User: A tryptophan sits in a helix on an arginine-rich face of my target, the N,N-dimethylformamidase beta subunit-like C-terminal domain-containing protein from Streptomyces. What does a 68-residue minibinder need here?

Target: MESARDSGTSLVFLSANTMYWQVELTASPSGPDRLLTCRKRRGPGRSALWRETAPEQQLIGIQYAGRVPEPSPLIVRNAGHWLWEATGAEEGDELPGLVAGEADRYFPRTVLPEHLRRILLAHSPYEDTEGVVRHQETSLYRAPSGALVFASGTFAWSPALDRPGHTDERIQRATANLLDRICKRG

Starting binder: MKKYTAAIETDKKTGKKELEILGSSFSKEEREAIKAYYEAQGFEFVFIEIILDGDIDDEDLDDIEFIN

This is the structural model for those sequences.
């Protein structure tokens, strides 16, 4: 995964705890448009040993923070960013139920990607299994190669795309905006 | 011109700085909690404002320079 980022392949993490979609853009064999290929992958960061030697945060920009026992709102940050364009979401809006299952956040003492300049696109409090208030993060950064690395930081993002009863039009639009941006940048 | 709340986190041990774009919707209490989260881990955490000629974009981050 790090070699793909470093060679310009954008990475899209639409869940938490290192589940991700590898996105490739190639020339279309039948037209002027480019072919977008998306593959669901599991990152190497599920084991405790991996986190000790090559933490998932070094690639993803955020890291597994724990379980979310009761669904909580996802709180929109930087609503003027192109991710949120045409979603109708405004700064500080609460998107109900979209912090659920497991959540990720940034741990400043864990190893970071080089040249990390990251944008918070959501930052949401939740209560953990012990009742302690923690926070969830959705973030974006651009690698020196030009690759975008997006991480939703919640298990609830991907069900919001297509699971009946869980869809959210704002998340669908935001995800489309992300894929459009990746495709147009090459 | 648009204003964005950001933060510079400085590792007190190494002096290394990182930039984070937070947005404008954090209350004073939330900002203090975020700052405390970083300070408890040995960072200096300073809020700054960034002024851009439009909506923030991931490309704009490369042009941001720190002023001491």
């Amino acid at each position: 995964m790090e070699s793909a980022r470093d060679s310009g392949t954008s990475l899209v993490f639409l869940s938490a705890n290192t589940m991700y979609w590898q996105v490739e853009l190639t020339a279309s064999p039948s037209g002027p448009d480019r072919l977008l290929t998306c593959r669901k992958r599991r990152g190497p960061g599920r084991s405790a040993l991996w986190r000790e030697t090559a933490p998932e945060q070094q690639l993803i920009g955020i890291q597994y923070a724990g379980r979310v026992p009761e669904p909580s709102p996802l709180i929109v940050r930087n609503a003027g960013h192109w991710l949120w364009e045409a979603t109708g979401a405004e700064e500080g809006d609460e998107l109900p139920g979209l912090v659920a299952g497991e959540a990720d956040r940034y741990f400043p003492r864990t190893v970071l990607p080089e040249h990390l300049r990251r944008i918070l696109l959501a930052h949401s409090p939740y209560e953990d299994t012990e009742g302690v208030v923690r926070h969830q993060e959705t973030s974006l950064y651009r690698a020196p190669s030009g690759a975008l690395v997006f991480a939703s930081g919640t298990f609830a993002w991907s069900p919001a795309l297509d699971r009946p009863g869980h869809t959210d039009e704002r998340i669908q639009r935001a995800t489309a905006n992300l894929l459009d941006r990746i495709c147009k940048r090459g | 011109m648009k204003k964005y709340t950001a933060a510079i986190e400085t590792d007190k041990k190494t002096g290394k700085k990182e930039l984070e774009i937070l947005g404008s919707s954090f209350s004073k209490e939330e900002r203090e909690a975020i700052k405390a989260y970083y300070e408890a881990q040995g960072f200096e955490f300073v809020f700054i404002e960034i002024i851009l000629d439009g909506d923030i974009d991931d490309e704009d981050l490369d042009d941001i320079e720190f002023i001491n």

Expert: The starting binder has no reliable predicted placement on the target. All structures and binding effects here come from computation rather than measurement. Each mutant is compared with the parent, the best design so far.

User: What does Gly23Asn do in the binder's second strand?

Expert: It is predicted to be deleterious. Asparagine adds a polar side chain, but neither version docks convincingly, so contacts cannot explain why.

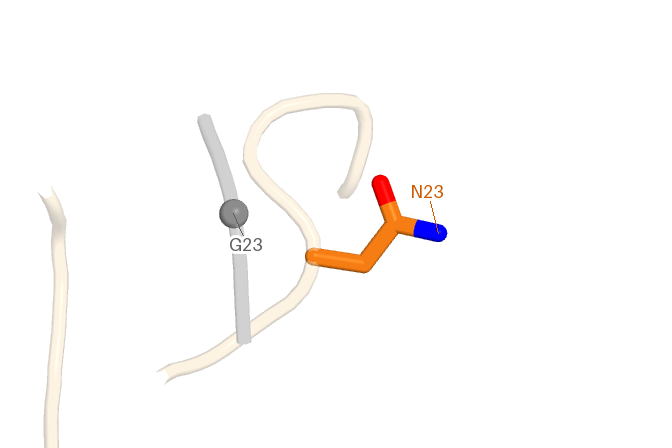
Gly23Asn, with the old binder overlaid on the new pose: old side chains are gray, new ones orange, and target residues blue, though none is close enough here. Each close-up shows one of several predicted models, with close polar atoms joined by dashes; the text goes by what most predictions agree on, which may be fewer bonds.

User: And Asp55Asn, in a loop?

Expert: The prediction is neutral. Removing this negative charge leaves the binder's placement unresolved.

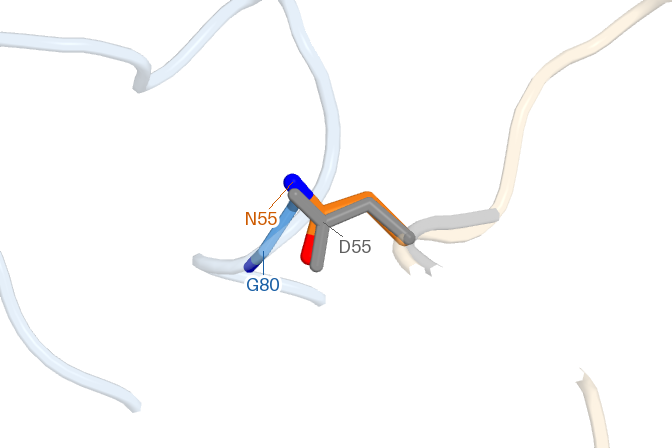
Asp55Asn beside target Gly80.

User: What about Tyr37Arg in the first helix?

Expert: This too is predicted to be neutral. Neither the aromatic ring nor the positive charge yields a dependable pose.

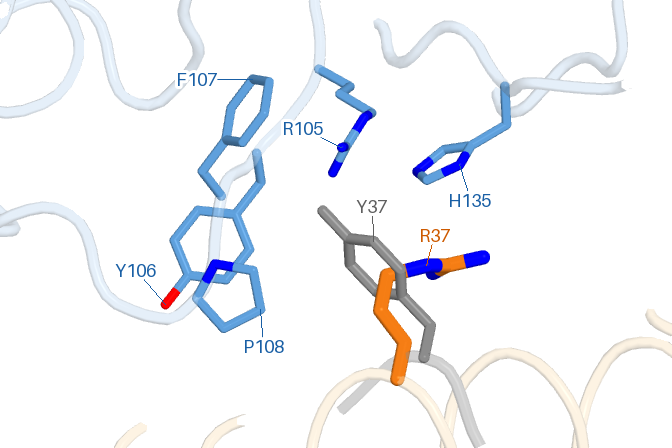
Tyr37Arg with target Arg105, Tyr106 and Pro108.

User: Leu22Arg, in the second strand?

Expert: A deleterious effect is predicted. A hydrophobic side chain becomes charged, but there is no trustworthy interface to interpret. The starting design remains the parent.

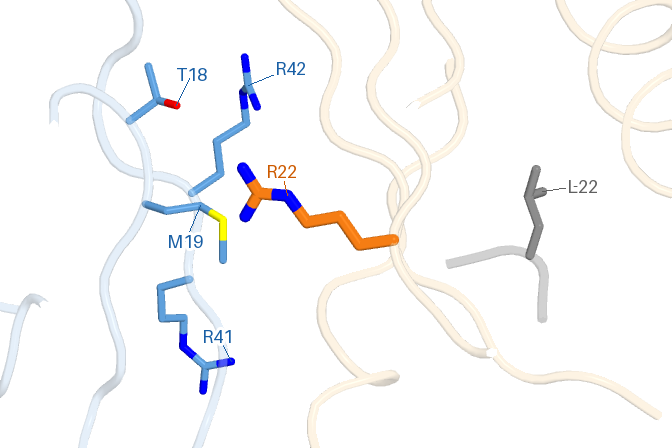
Leu22Arg near target Thr18, Met19, Arg41 and Arg42, with the old binder overlaid on the new pose.

User: How does Asp58Glu fare in the second helix?

Expert: It is predicted to be beneficial, and this mutant becomes the parent. A defined pose emerges, with binder Glu58 hydrogen-bonding to target Trp82 and resting against Trp82, Arg142 and Leu148. The extra methylene plausibly lets the carboxylate reach the tryptophan while adding packing surface.

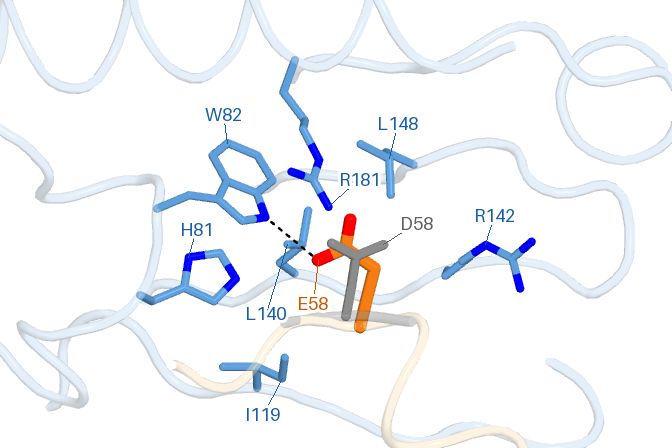
Asp58Glu among target His81, Trp82, Arg142 and Leu148.

User: What does Gly23Ser do to that parent?

Expert: It is predicted to be strongly deleterious. Binder Gly23 has a backbone hydrogen bond to target Asn78, whereas with serine the whole pose becomes uncertain. Since asparagine also fares poorly, this position may need glycine's small size or backbone freedom.

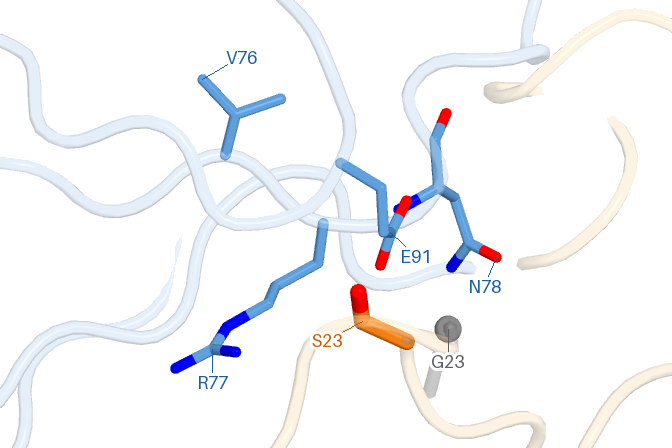
Gly23Ser overlaid on the parent's pose, near target Arg77, Asn78 and Glu91.

User: And Ser24Arg, in the adjoining loop?

Expert: The predicted effect is severely deleterious. The serine's backbone bonds to target Glu91, but the mutant has no settled placement. Arginine may be too bulky here, or repelled by target Arg77.

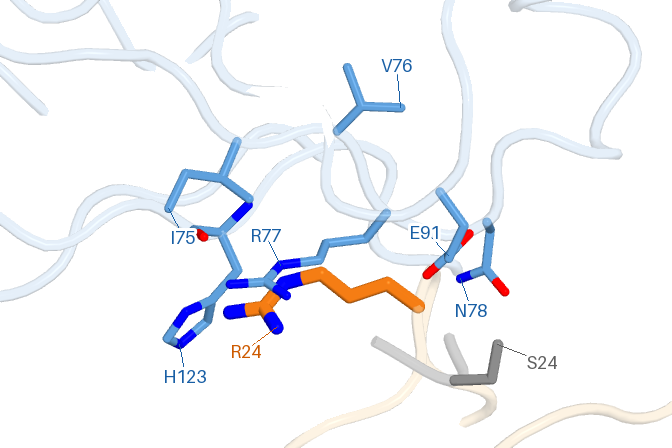
Ser24Arg overlaid on the parent's pose, near target Arg77 and Glu91.

User: Phe26Tyr, in the same loop?

Expert: It is predicted to be neutral, so the parent stays. Both rings lie against target Arg77 and His123, and tyrosine adds a hydrogen bond to His123. Binder Ser25 gains a bond to target Gly92, but the backbone bonds from binder Gly23 to target Asn78 and binder Ser25 to target Glu91 disappear. Gains and losses may cancel.

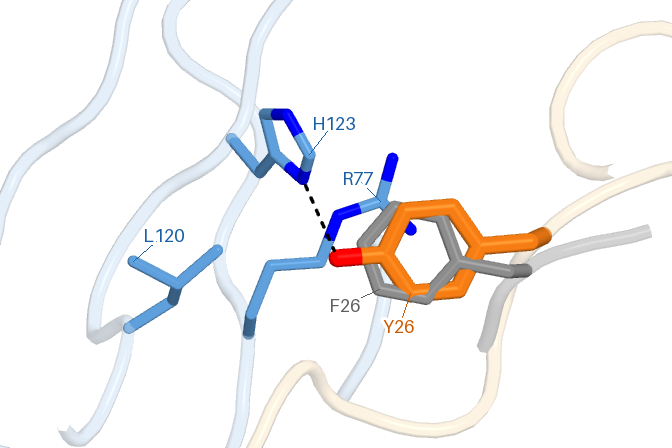
Phe26Tyr with target Arg77, Leu120 and His123.

User: How about Phe26Leu?

Expert: Leucine is predicted to be strongly deleterious, leaving no reliable pose. Hydrophobicity alone seems insufficient: a flat ring probably fits better against the planar groups of target Arg77 and His123.

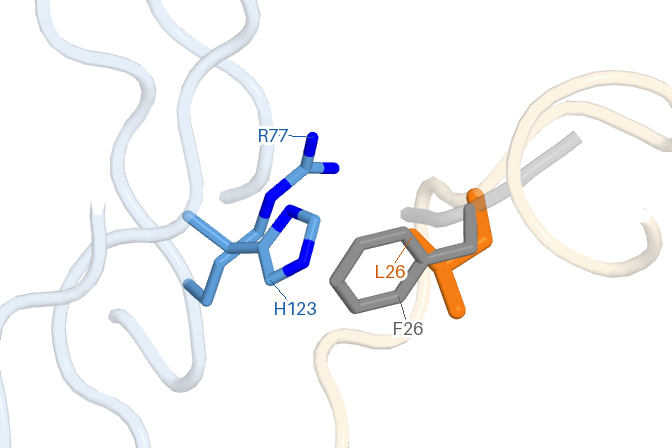
Phe26Leu overlaid on the parent's pose, beside target Arg77 and His123.

User: What happens with Ile21Tyr in the second strand?

Expert: A large deleterious effect is predicted. Binder Ile21 pairs backbone to backbone with target Arg118 and Leu120, bonds to Asn78 and nestles against Ile119. Docking becomes doubtful with tyrosine, whose larger ring may pry the paired strands apart.

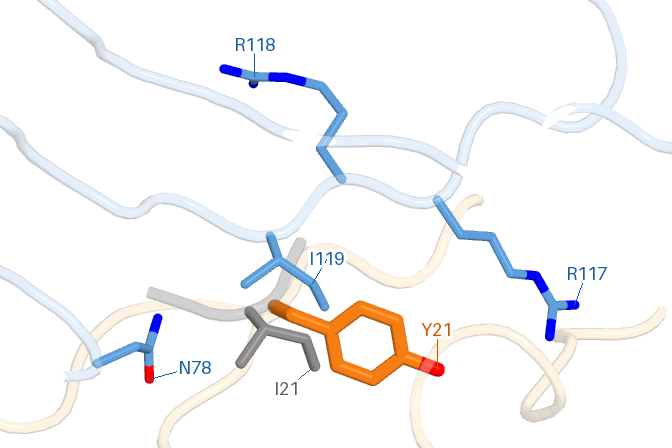
Ile21Tyr overlaid on the parent's pose, near target Asn78, Arg118 and Ile119.

User: Glu30Arg, in the first helix?

Expert: It is predicted to be highly deleterious. Glutamate forms a salt bridge with target Arg77, and the mutant lacks a clear pose. Reversing the charge likely turns attraction into repulsion.

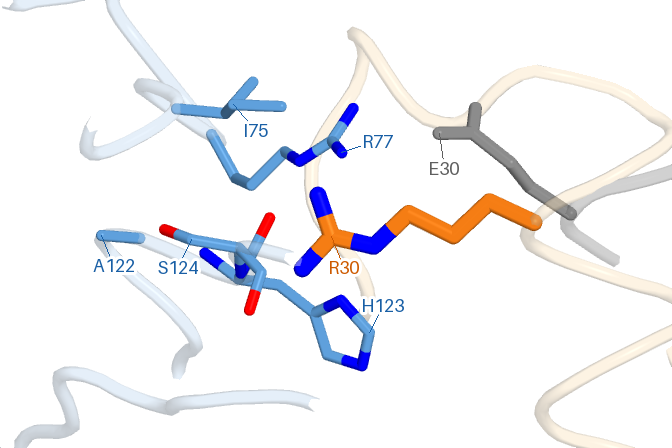
Glu30Arg overlaid on the parent's pose, near target Arg77 and His123.

User: And Ile64Trp, in the loop near the C-terminus?

Expert: The prediction is strongly deleterious. The isoleucine's backbone bonds to target Arg117, while the mutant cannot be placed with confidence. Crowding is possible, but that backbone contact alone does not explain the result.

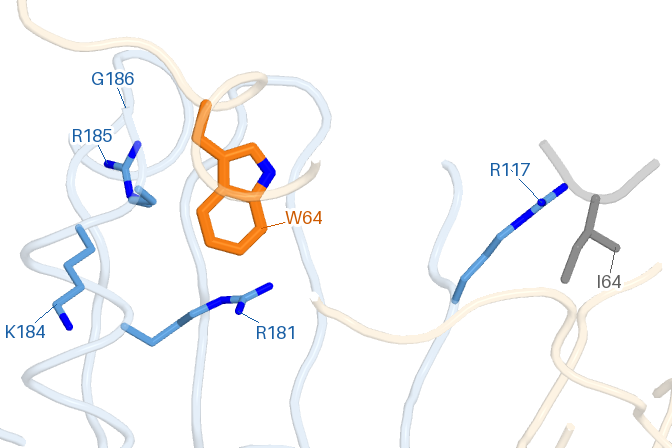
Ile64Trp overlaid on the parent's pose, near target Arg117, Arg181 and Arg185.

User: What about Gly23Ser/Tyr37Glu?

Expert: Together they are predicted to be severely deleterious, with no dependable pose. In the parent, Gly23 bonds to target Asn78, while Tyr37 bonds to target Arg105 and the Tyr106 backbone and leans on Pro108 and His135. Gly23Ser is very damaging alone, so the contribution of Tyr37Glu is unclear.

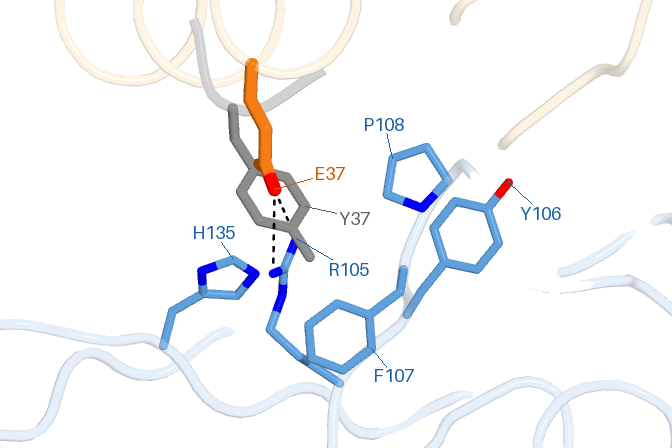
Tyr37Glu with target Arg105, Tyr106, Pro108 and His135.

User: How does Glu58Met compare?

Expert: Methionine is predicted to be strongly deleterious, and the placement turns uncertain. It has length but lacks the carboxylate that bonds to target Trp82. Aspartate has the carboxylate but is shorter, so both reach and polarity appear to matter.

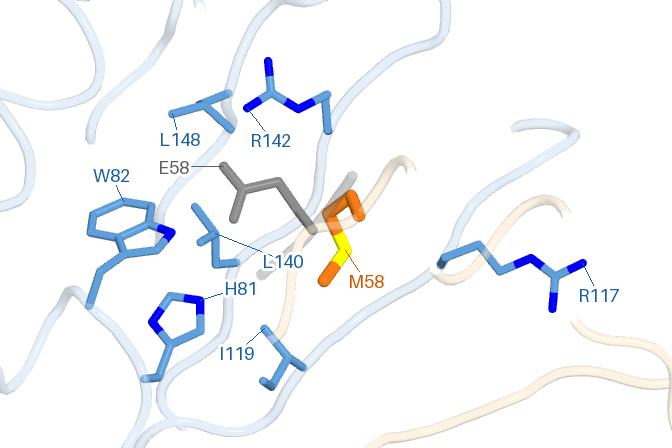
Glu58Met among target Trp82, Ile119, Arg142 and Leu148.

User: Glu20Ile, in the second strand?

Expert: It is predicted to be strongly beneficial and is carried forward. Glutamate forms a salt bridge with target Arg118 but sits near the like-charged Glu137. Isoleucine keeps the packing against target Arg118 and Leu120, probably relieving repulsion while suiting the strand with its branched shape. Binder Glu18 takes over the Arg118 bridge, and binder Glu9 pairs with target Arg105, although binder Gly23 and Ser25 lose backbone bonds.

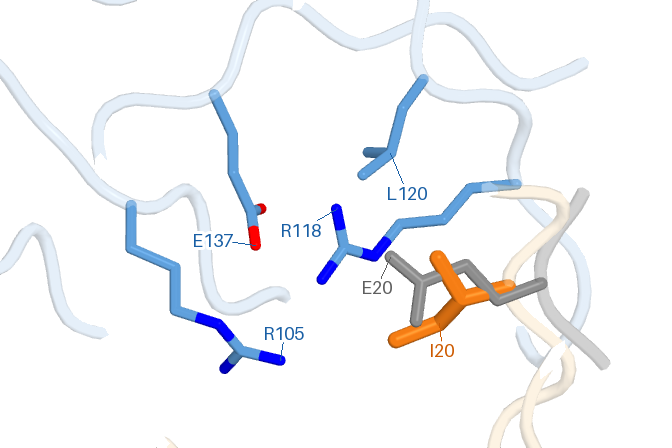
Glu20Ile with target Arg105, Arg118, Leu120 and Glu137.

User: And Lys17Ile/Gln41Arg, in the second strand and first helix?

Expert: This pair is predicted to be highly deleterious, with docking unresolved. Binder Lys17 only grazes target Leu116, and binder Gln41 brushes target Arg105 and Phe107. Such light contacts do not explain the loss, and neither change can be singled out.

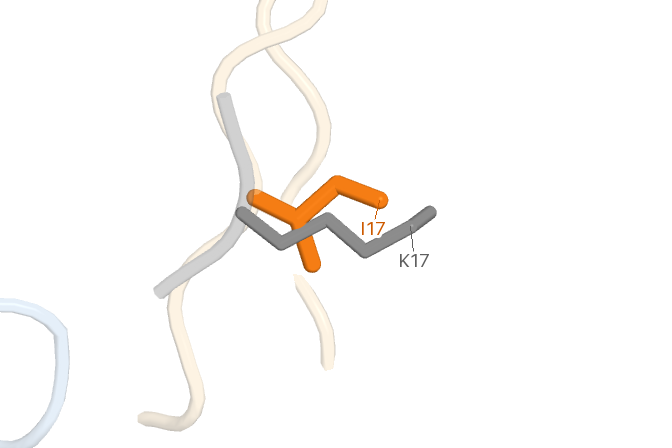
Lys17Ile overlaid on the parent's pose, with no target residue close enough to draw.

User: What of Glu18Gln/Asp57Thr, in the second strand and the loop before the second helix?

Expert: The pair is predicted to be beneficial, and both changes join the parent. Binder residue 18 trades its salt bridge with target Arg118 for a hydrogen bond to Tyr106, still touching Leu116. Binder residue 57 gives up a bridge with target Arg181 to rest against Trp82. Meanwhile, binder Glu9 switches from target Arg105 to Arg118. The new contacts may outweigh the lost bridges, but neither change earns the credit alone.

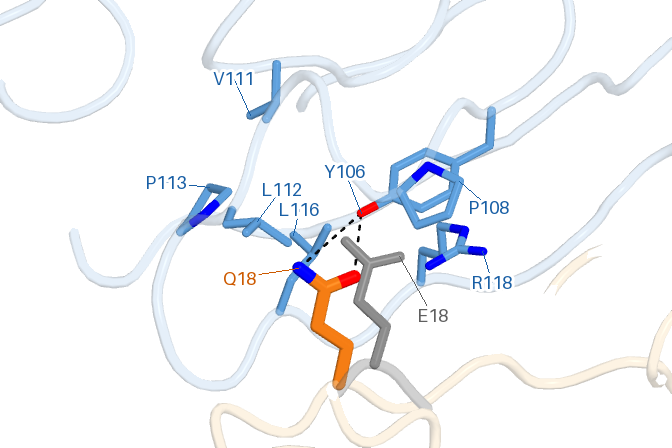
Glu18Gln with target Tyr106, Leu116 and Arg118.

User: What does Phe26Trp do?

Expert: It is predicted to be strongly deleterious. Either ring contacts target Arg77, Leu120 and His123, but with tryptophan, binder Ser25 loses hydrogen bonds to target Arg77 and Glu91. The bigger ring may displace the loop.

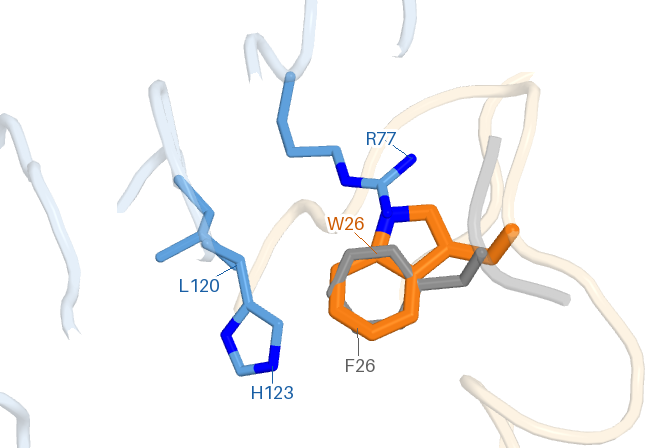
Phe26Trp with target Arg77, Leu120 and His123.

User: Which design is best overall?

Expert: Glu18Gln/Glu20Ile/Asp57Thr/Asp58Glu, which is predicted to be far better than the start and has a confidently modelled interface.

Its sequence: MKKYTAAIETDKKTGKKQLIILGSSFSKEEREAIKAYYEAQGFEFVFIEIILDGDITEEDLDDIEFIN

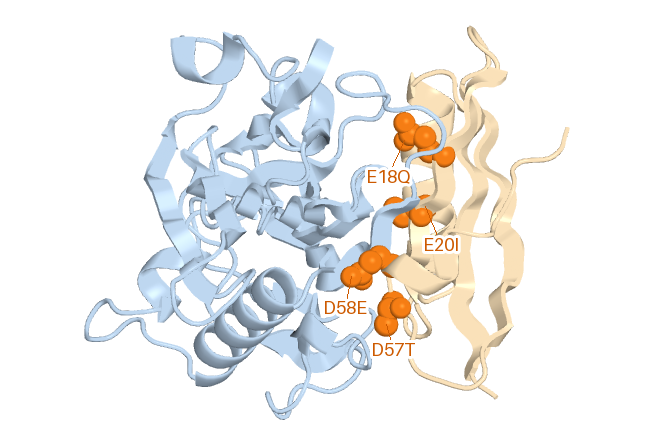
The final complex, with the target pale blue, the binder pale orange and side chains that differ from the start as orange spheres.

User: So what does this target want from a binder?

Expert: The predictions favor a binder strand, Leu19 through Ile21, paired with the backbone of target Leu116, Arg118 and Leu120, with branched hydrophobic side chains at binder positions 20 and 21. They also favor glutamate at binder position 58 to reach target Trp82, a single aromatic ring at 26, and an acid at 30 facing target Arg77. Binder Gln18 and Thr57 are favored as a pair. Around these, binder Tyr37, Tyr38 and Phe43 cover target Pro108, while binder Glu9, Asp11, Glu59 and Asp62 pair with target arginines.

On the binder, the predictions argue against replacing Gly23, putting bulky residues at 21, 24 or 64, using leucine or tryptophan at 26, or reversing the charge at 30. Even on this arginine-rich surface, they disfavor an acid beside target Glu137.